# Fitting a helical minibinder to a DUF1499 protein

A phenylalanine in a surface loop, the second of an adjacent pair, is the landmark of this site on a DUF1499 domain-containing protein from Jeotgalibacillus. Its partner here is a 64-residue minibinder.

Target sequence: MNLSDRLQNGKLLPLEDKPNNVSTQTDDTKKKLDPLPYRGSKEDSKKRLKSILESMDKVVIKNENDSMIYAIETSSFFKFKDDIDFLFSDEEQVIHFRSASRVGHSDLGVNKKRMETIRRLYMEEM

Starting binder: SEEERTRERIRGLQEEIPDYEALVAILKANPSADPAVRDANQIEILRAYSAIGDARAELERLQQ

The predicted pose of the binder on its target:
Amino acid sequence: MNLSDRLQNGKLLPLEDKPNNVSTQTDDTKKKLDPLPYRGSKEDSKKRLKSILESMDKVVIKNENDSMIYAIETSSFFKFKDDIDFLFSDEEQVIHFRSASRVGHSDLGVNKKRMETIRRLYMEEM
Amino acid sequence: SEEERTRERIRGLQEEIPDYEALVAILKANPSADPAVRDANQIEILRAYSAIGDARAELERLQQ
């Protein structure tokens, strides 16, 4: 998997015209979410995020580099795959993300709920 | 060829729909005793119906 394929013009890929995707980098206000703030350095923030992703039962990190993490969540029975992309922006001091289903029109809110869960865990005090 | 790729796409869609419908039937007939698992399975069933709808719409388009 080539991580450069997950970007367009230095940003996460634009969303599809379907309700089954959300992003921090979209003009569609119904599908736009706030990015995650850095918690310490980029490296600290990335380690924290990876720990959360590794704790999620059906989520597998597929690739990463200095500025990106790409993961997939696969459902139990139909094996629906949702792509989860993170882009670390030192300039903005935030983590941008995109969570999108590959097939279907409606995801019943799964992509938004997934990112809300990740945000909650990421923002918890330790 | 383009025609061969289209025919293969049509066949794939025609096979996908009954496969999804069969698995939906199995899940509906065998509900979990655990409420959290039942809720998760219902979400998968509903996503499957959405995928079936997309497949049927594409099949209709390709067979015009």
């Amino acid at each position: 998997m080539n991580l450069s394929d997950r970007l367009q013009n230095g940003k996460l890929l634009p969303l599809e015209d379907k309700p089954n995707n959300v992003s921090t980098q979209t003009d569609d206000t119904k599908k736009k979410l706030d990015p995650l703030p850095y918690r310490g350095s980029k490296e600290d923030s990335k380690k924290r995020l990876k720990s959360i992703l590794e704790s999620m039962d059906k989520v597998v990190i597929k690739n990463e580099n200095d500025s990106m993490i790409y993961a997939i969540e696969t459902s139990s029975f139909f094996k629906f795959k949702d792509d989860i992309d993170f882009l670390f922006s030192d300039e903005e001091q935030v983590i941008h993300f995109r969570s999108a289903s590959r097939v279907g029109h409606s995801d019943l809110g799964v992509n938004k709920k997934r990112m809300e869960t990740i945000r909650r865990l990421y923002m918890e005090e330790m | 060829s383009e025609e061969e790729r289209t025919r293969e796409r049509i066949r794939g869609l025609q096979e996908e729909i009954p496969d999804y419908e069969a698995l939906v039937a199995i899940l509906k007939a065998n509900p979990s005793a655990d409420p959290a698992v039942r809720d998760a399975n219902q979400i998968e069933i509903l996503r499957a119906y959405s995928a079936i709808g997309d497949a049927r719409a594409e099949l209709e388009r390709l067979q015009q």

That residue, target F78, forms an aromatic patch with F77 and F80, beside a polar stretch running from S101 to D107. The binder's first helix lies against the patch, while its second spans both regions. All structures here are predictions, and effects on binding are estimated from their interfaces, not measured. Each mutant is made from, and compared with, the best design so far.

## Y20V

Binder Y20, in the first helix, rests against target F78 and F80. With valine there, the mutant is predicted to bind worse. V20 keeps F78 but loses F80, probably because it lacks the reach of the ring.

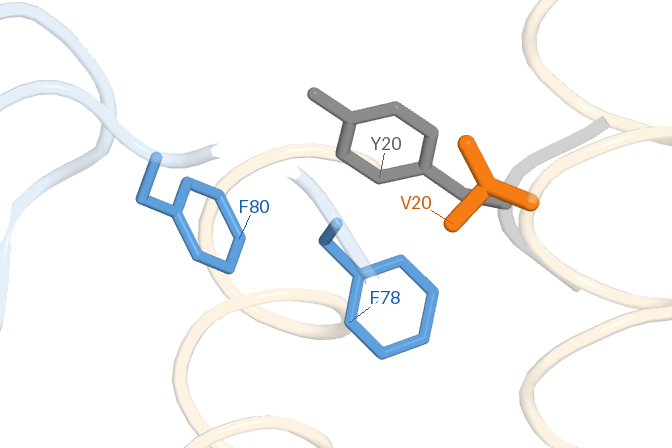
Y20V beside target F78 and F80, with the old side chain gray, the new one orange and target residues blue. In every panel, a dashed line is a polar contact in that particular model; the text follows the consensus of the predictions, so the two can differ.

## A48Q and D54Y

In the second helix, binder A48 touches target F78, while D54 lies against G104 and hydrogen-bonds to the H105 backbone. Computed binding drops sharply when both are replaced. No reliable complex emerges. Glutamine may crowd F78, but the two effects cannot be separated.

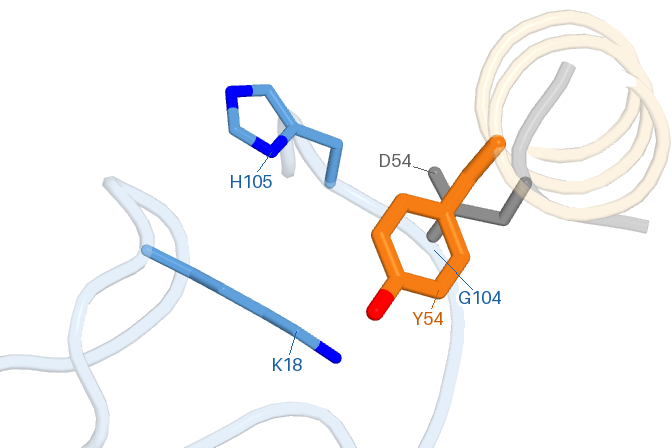
D54Y with target K18, G104 and H105.

## L23F, R47L and D54N

Binder L23 contacts target F77 and F78, and D54 bonds to the H105 backbone. Binder R47 touches F80 and D107, forms a salt bridge with D82 and hydrogen-bonds to S101. The triple mutant is expected to be a much weaker binder, and its placement is uncertain. Leucine cannot make arginine's polar bonds, one plausible cause among several.

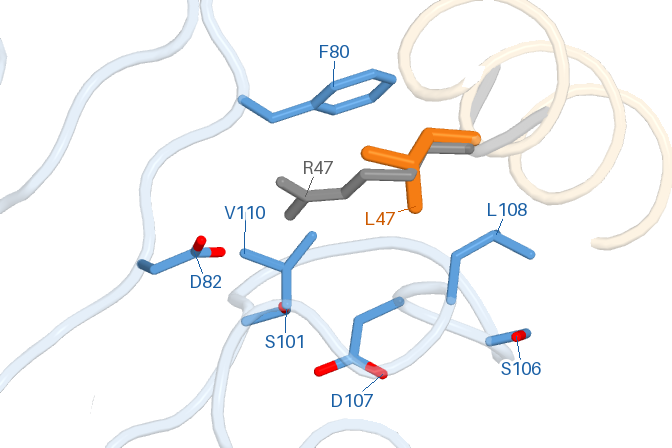
R47L overlaid on the earlier pose, near target F80, D82, S101 and D107.

## L46V and R47Y

Binder L46 leans on target L108, and R47 bridges to D82. Replacing both is predicted to diminish binding greatly, leaving no dependable pose. Tyrosine lacks the charge that complements D82 and valine shortens the reach toward L108, so either could contribute.

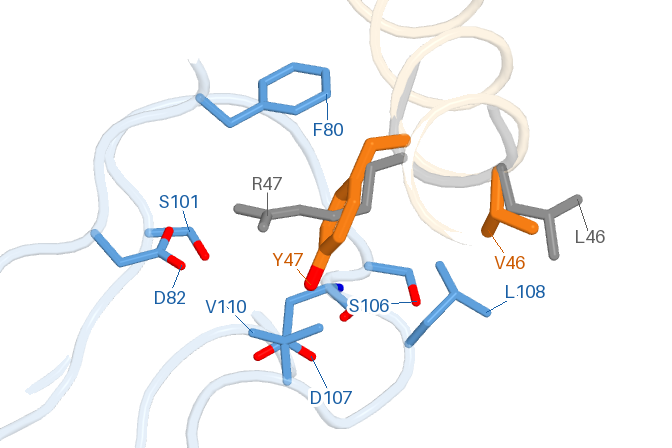
R47Y and L46V overlaid on the earlier pose, near target D82, S101 and L108.

## E44M

Binder E44 nestles against target residues S75 to F78, hydrogen-bonding to S75 and to the backbone of S76, F77 and F78. With methionine, the mutant is predicted to bind far worse and has no convincing docking position. A carboxylate suits a loop that offers backbone NH groups, and methionine probably occupies the space without satisfying them.

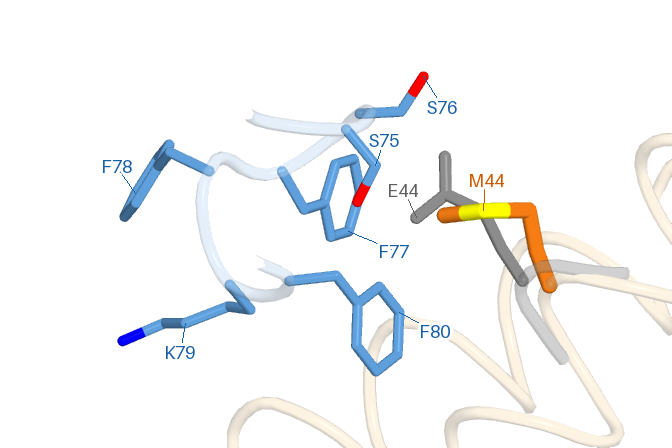
E44M at the target segment from S75 to F80.

## E44Q, R47Q and D54N

Binder E44 holds the target's aromatic loop, R47 pairs with D82, and D54 bonds to H105. When all three become neutral amides, computed binding falls steeply and the complex cannot be modelled with confidence. Polarity alone seems insufficient, though which charge matters is unresolved.

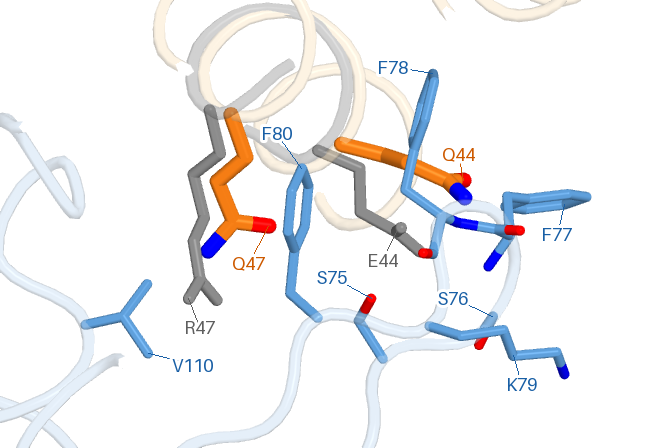
E44Q and R47Q overlaid on the earlier pose, near target S75 to F80.

## E44F, R47Y and S50T

These replacements affect the binder's E44 loop bonds, its R47 salt bridge and the hydrogen bonds from S50 to the backbone of target H105 and S106. The mutant is expected to be a far weaker binder. Its pose is unresolved, perhaps because bulky rings cannot reproduce the charged interactions. The threonine's share is unknown.

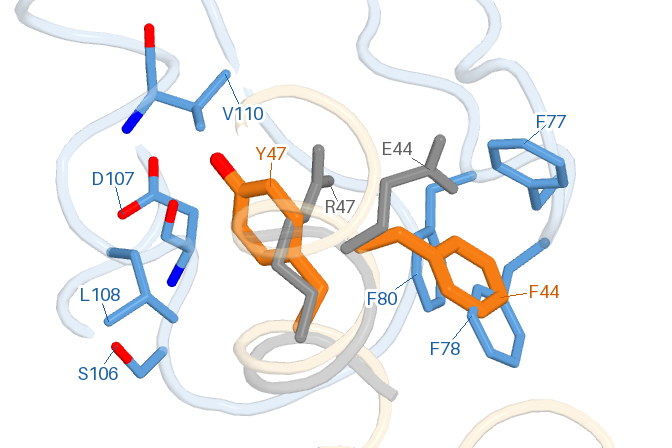
E44F and R47Y overlaid on the earlier pose, near target F77, F78, F80 and D107.

## I43M

Binder I43 only grazes target L108 and V110. Methionine is predicted to diminish binding. M43 actually meets both residues more fully, so the contacts do not explain the loss.

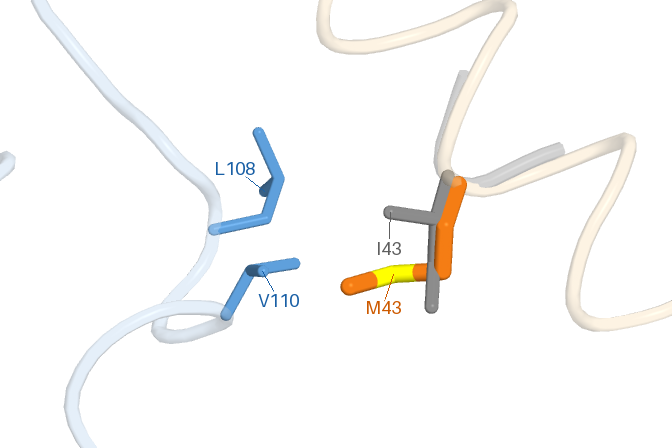
I43M beside target L108 and V110.

## A40E and N41L

Binder A40 has no consistent partner, and N41 touches target F77. With both replaced, computed binding goes up, and this becomes the best design so far.

E40 forms a salt bridge with target K58, hydrogen-bonds to S76 and touches F77, which L41 also contacts. Elsewhere, binder D54 gains a salt bridge with K18, while L23 loses F77. New charge pairing and a greasier neighbor for F77 could both help, and neither replacement can take sole credit.

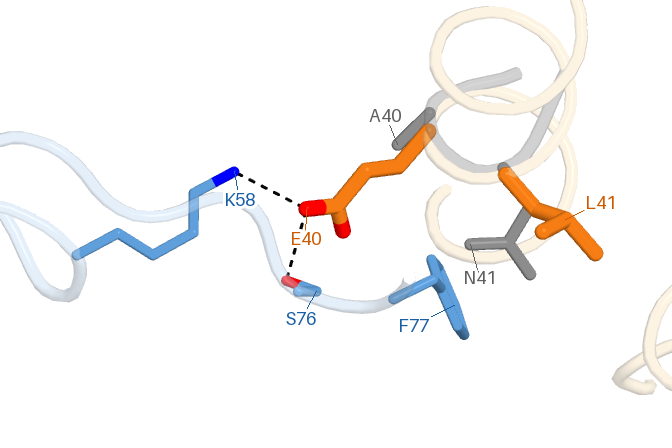
A40E and N41L with target K58, S76 and F77.

## L41I

Binder L41 sits against target F77. Its isomer isoleucine is predicted to boost binding and is carried forward. I41 touches the same ring, so the contacts offer no clear reason for the gain.

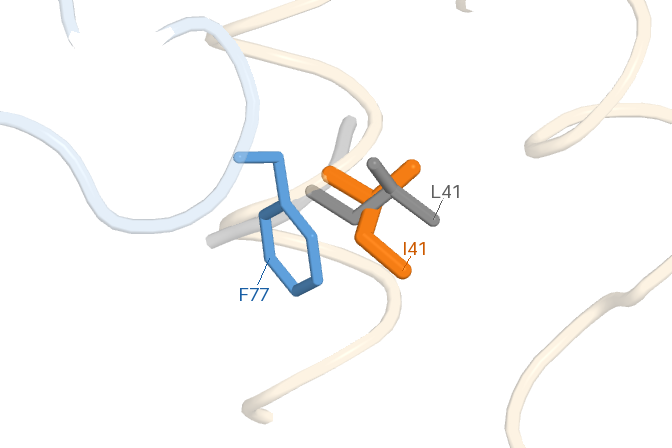
L41I beside target F77.

## I41L and D54V

Binder I41 contacts target F77, while D54 pairs with K18, touches G104 and bonds to the H105 backbone. This mutant is predicted to bind worse. L41 retains F77, and V54 lies against G104 and H105 without polar bonds. Since the leucine undoes the preceding gain, valine need not be responsible.

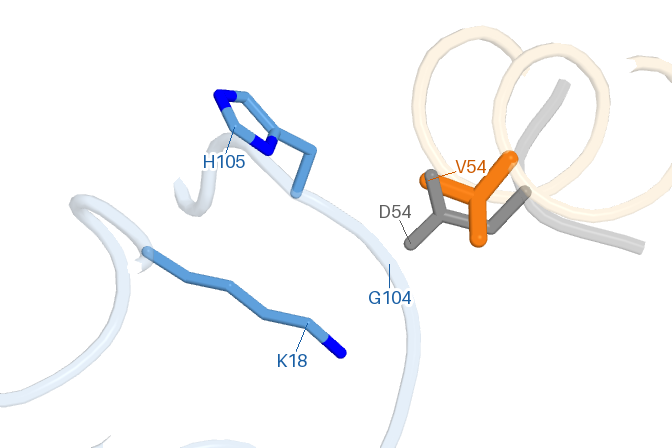
D54V with target K18, G104 and H105.

## I41S

Binder I41 again starts against target F77. With serine, computed binding is essentially unchanged, and isoleucine stays. S41 still touches F77, and binder D54 adds contact with H105. A large hydrophobic side chain appears unnecessary at position 41.

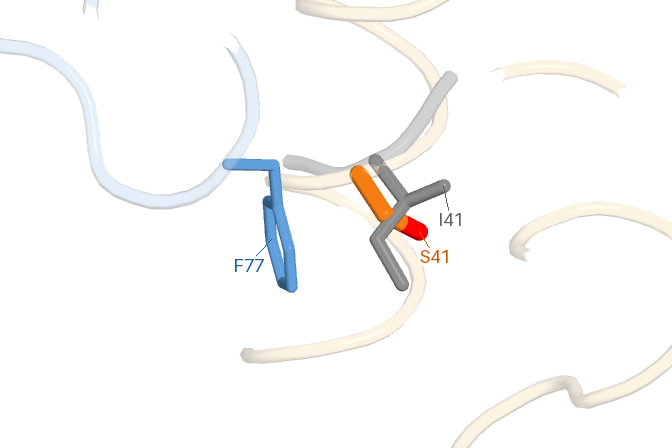
I41S beside target F77.

## E44G

Binder E44 hydrogen-bonds to target S75 and the loop backbone that follows. The glycine mutant is expected to be a weaker binder. G44 merely brushes F78 and F80. The first helix also changes its contacts: binder L13 meets F80, and E16 and I17 meet F78, while Y20 loses F80, and L23 and V24 lose F78. Losing the carboxylate's bonds likely explains the decline, although glycine, unlike methionine earlier, still permits a defined complex.

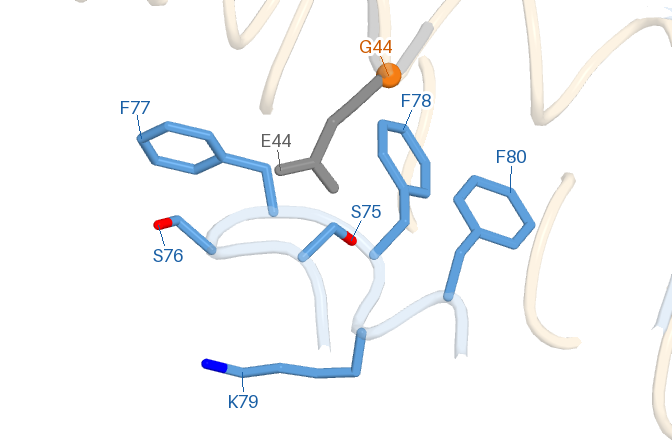
E44G at the target segment from S75 to F80.

## L23A, I41A and I43K

Binder L23 touches target F78, I41 touches F77, and I43 skims L108 and V110. Together these replacements are predicted to diminish binding severely.

Both alanines keep their partners, while K43 just reaches L108. Binder R47 gains L108 and D54 gains contact with H105, but S50 loses its H105 bond and D54 loses K18 and G104. The damage may therefore spread along the second helix, with no single cause isolated.

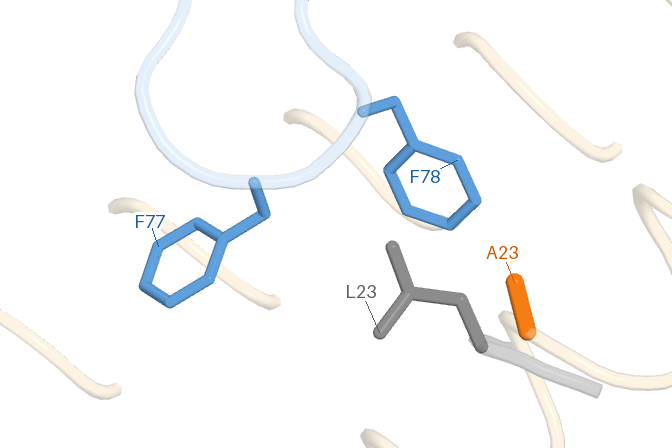
L23A beside target F77 and F78.

## R47L and D54T

Binder R47 engages target D82 and S101, and D54 engages K18 and the H105 backbone. The double mutant is predicted to bind much worse, with no trustworthy pose. Every mutant lacking R47 has behaved this way, which suggests the arginine matters, although it is never replaced alone.

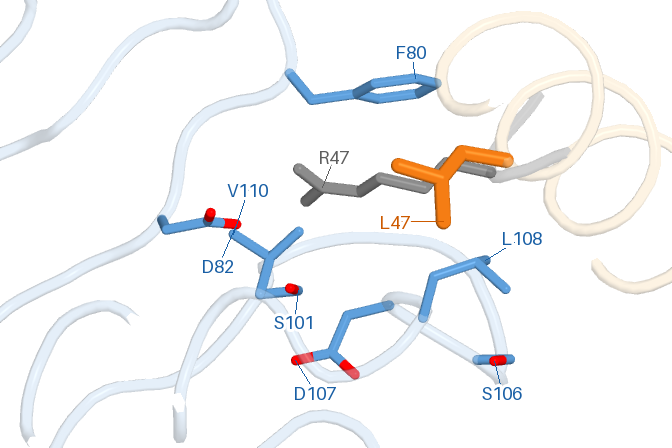
R47L overlaid on the earlier pose, near target F80, D82, S101 and D107.

## E21Q, I41L and S50D

Binder E21 has no lasting target contact, I41 touches F77, and S50 bonds to the backbone of H105 and S106. The mutant is expected to be a stronger binder and becomes the best design so far.

Q21 remains without a partner, and L41 keeps F77. D50 preserves the backbone bonds and fits more snugly against H105 and S106. In the first helix, L13 gains F78 and F80 and E16 gains F78, while Y20 loses F80, and L23 and V24 lose F78. Aspartate, a good acceptor for backbone NH groups, is a plausible contributor, but is not tested separately.

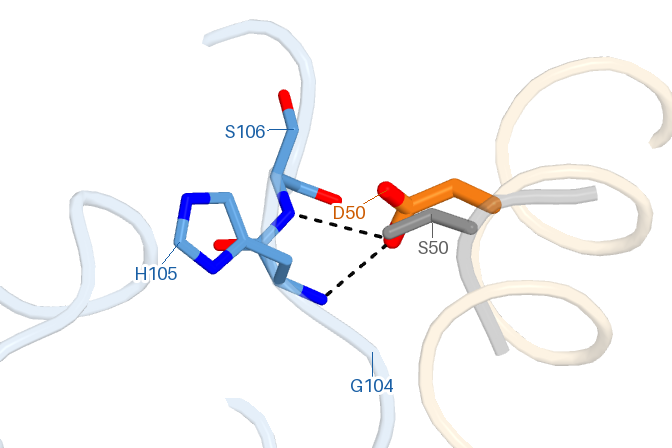
S50D with target G104, H105 and S106.

## E40T

Binder E40 pairs with target K58, bonds to S76 and touches F77. With threonine, the mutant is predicted to bind about as well, and glutamate is retained. T40 keeps only F77, so the polar bonds seem dispensable here.

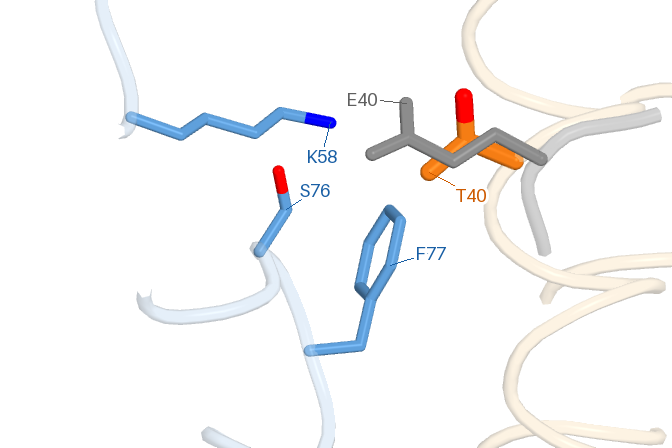
E40T with target K58, S76 and F77.

## D54Y

Binder D54 now pairs with target K18 and lies against G104 and H105. Tyrosine leaves computed binding about level and is not adopted. Y54 touches the same residues, perhaps trading the salt bridge for surface contact. This casts suspicion on A48Q in the earlier pairing, though the background has since changed.

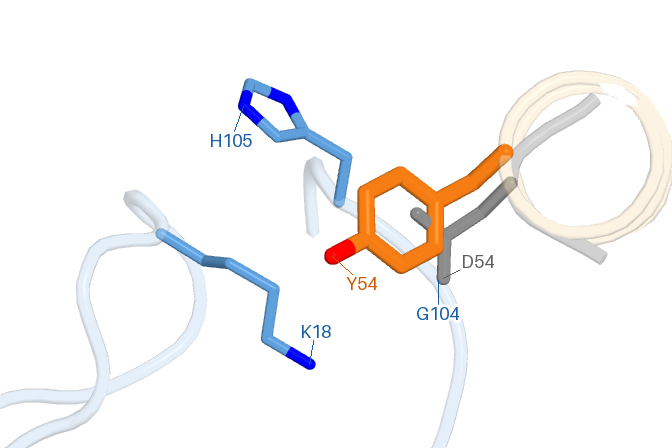
D54Y with target K18, G104 and H105.

## E40N and A48V

Binder E40 contacts target K58, S76 and F77, and A48 sits against F78. With both replaced, computed binding goes down steeply. N40 has no steady partner. V48 touches F78 and F80, while binder L13 loses both rings and I17 loses F78. Since threonine was tolerated at position 40, valine crowding the patch is the likelier cause, though unproven.

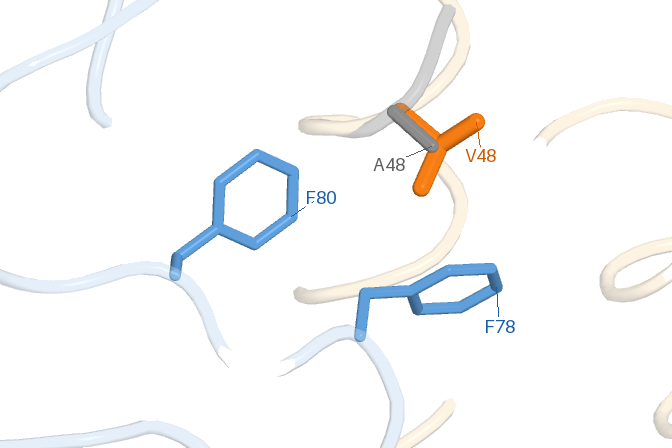
A48V beside target F78 and F80.

## The resulting design

The best design overall carries E21Q, A40E, N41L and S50D. It is predicted to bind far better than the starting binder, with a confidently modelled interface.

Final binder: SEEERTRERIRGLQEEIPDYQALVAILKANPSADPAVRDELQIEILRAYDAIGDARAELERLQQ

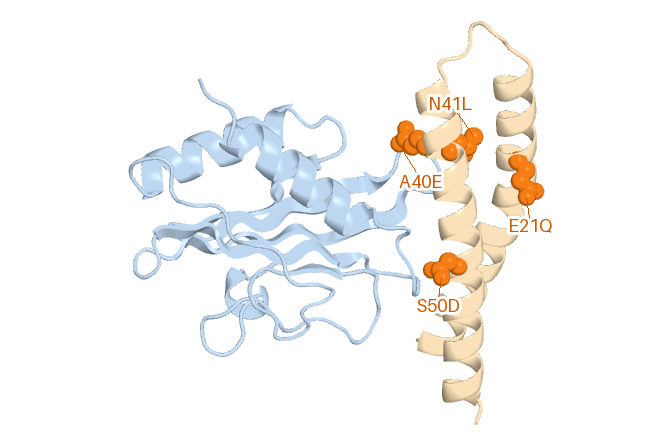
The whole final complex, with the target pale blue, the binder pale orange and side chains that differ from the start as orange spheres.

## What this target wants

The predictions favor a binder that surrounds target F78 with nonpolar surface and meets the nearby loops with polar groups. Binder L13, I17, Y20, I45 and A48 supply that surface, with tyrosine preferred over valine at 20 and alanine the safest choice at 48. Glutamate at 44, bonding to the backbone from S76 to F78, has the clearest support. Arginine at 47, facing target D82 and S101, and aspartate at 50, facing H105 and S106, are also favored, on evidence from combined replacements.

Binder positions 40, 41 and 54 appear more forgiving, each accepting a chemically different residue with little predicted change. The computed results argue against removing the charges at 44 and 47, enlarging 48, or placing methionine or lysine at 43, although only the replacements E44M, E44G and I43M show those costs in isolation.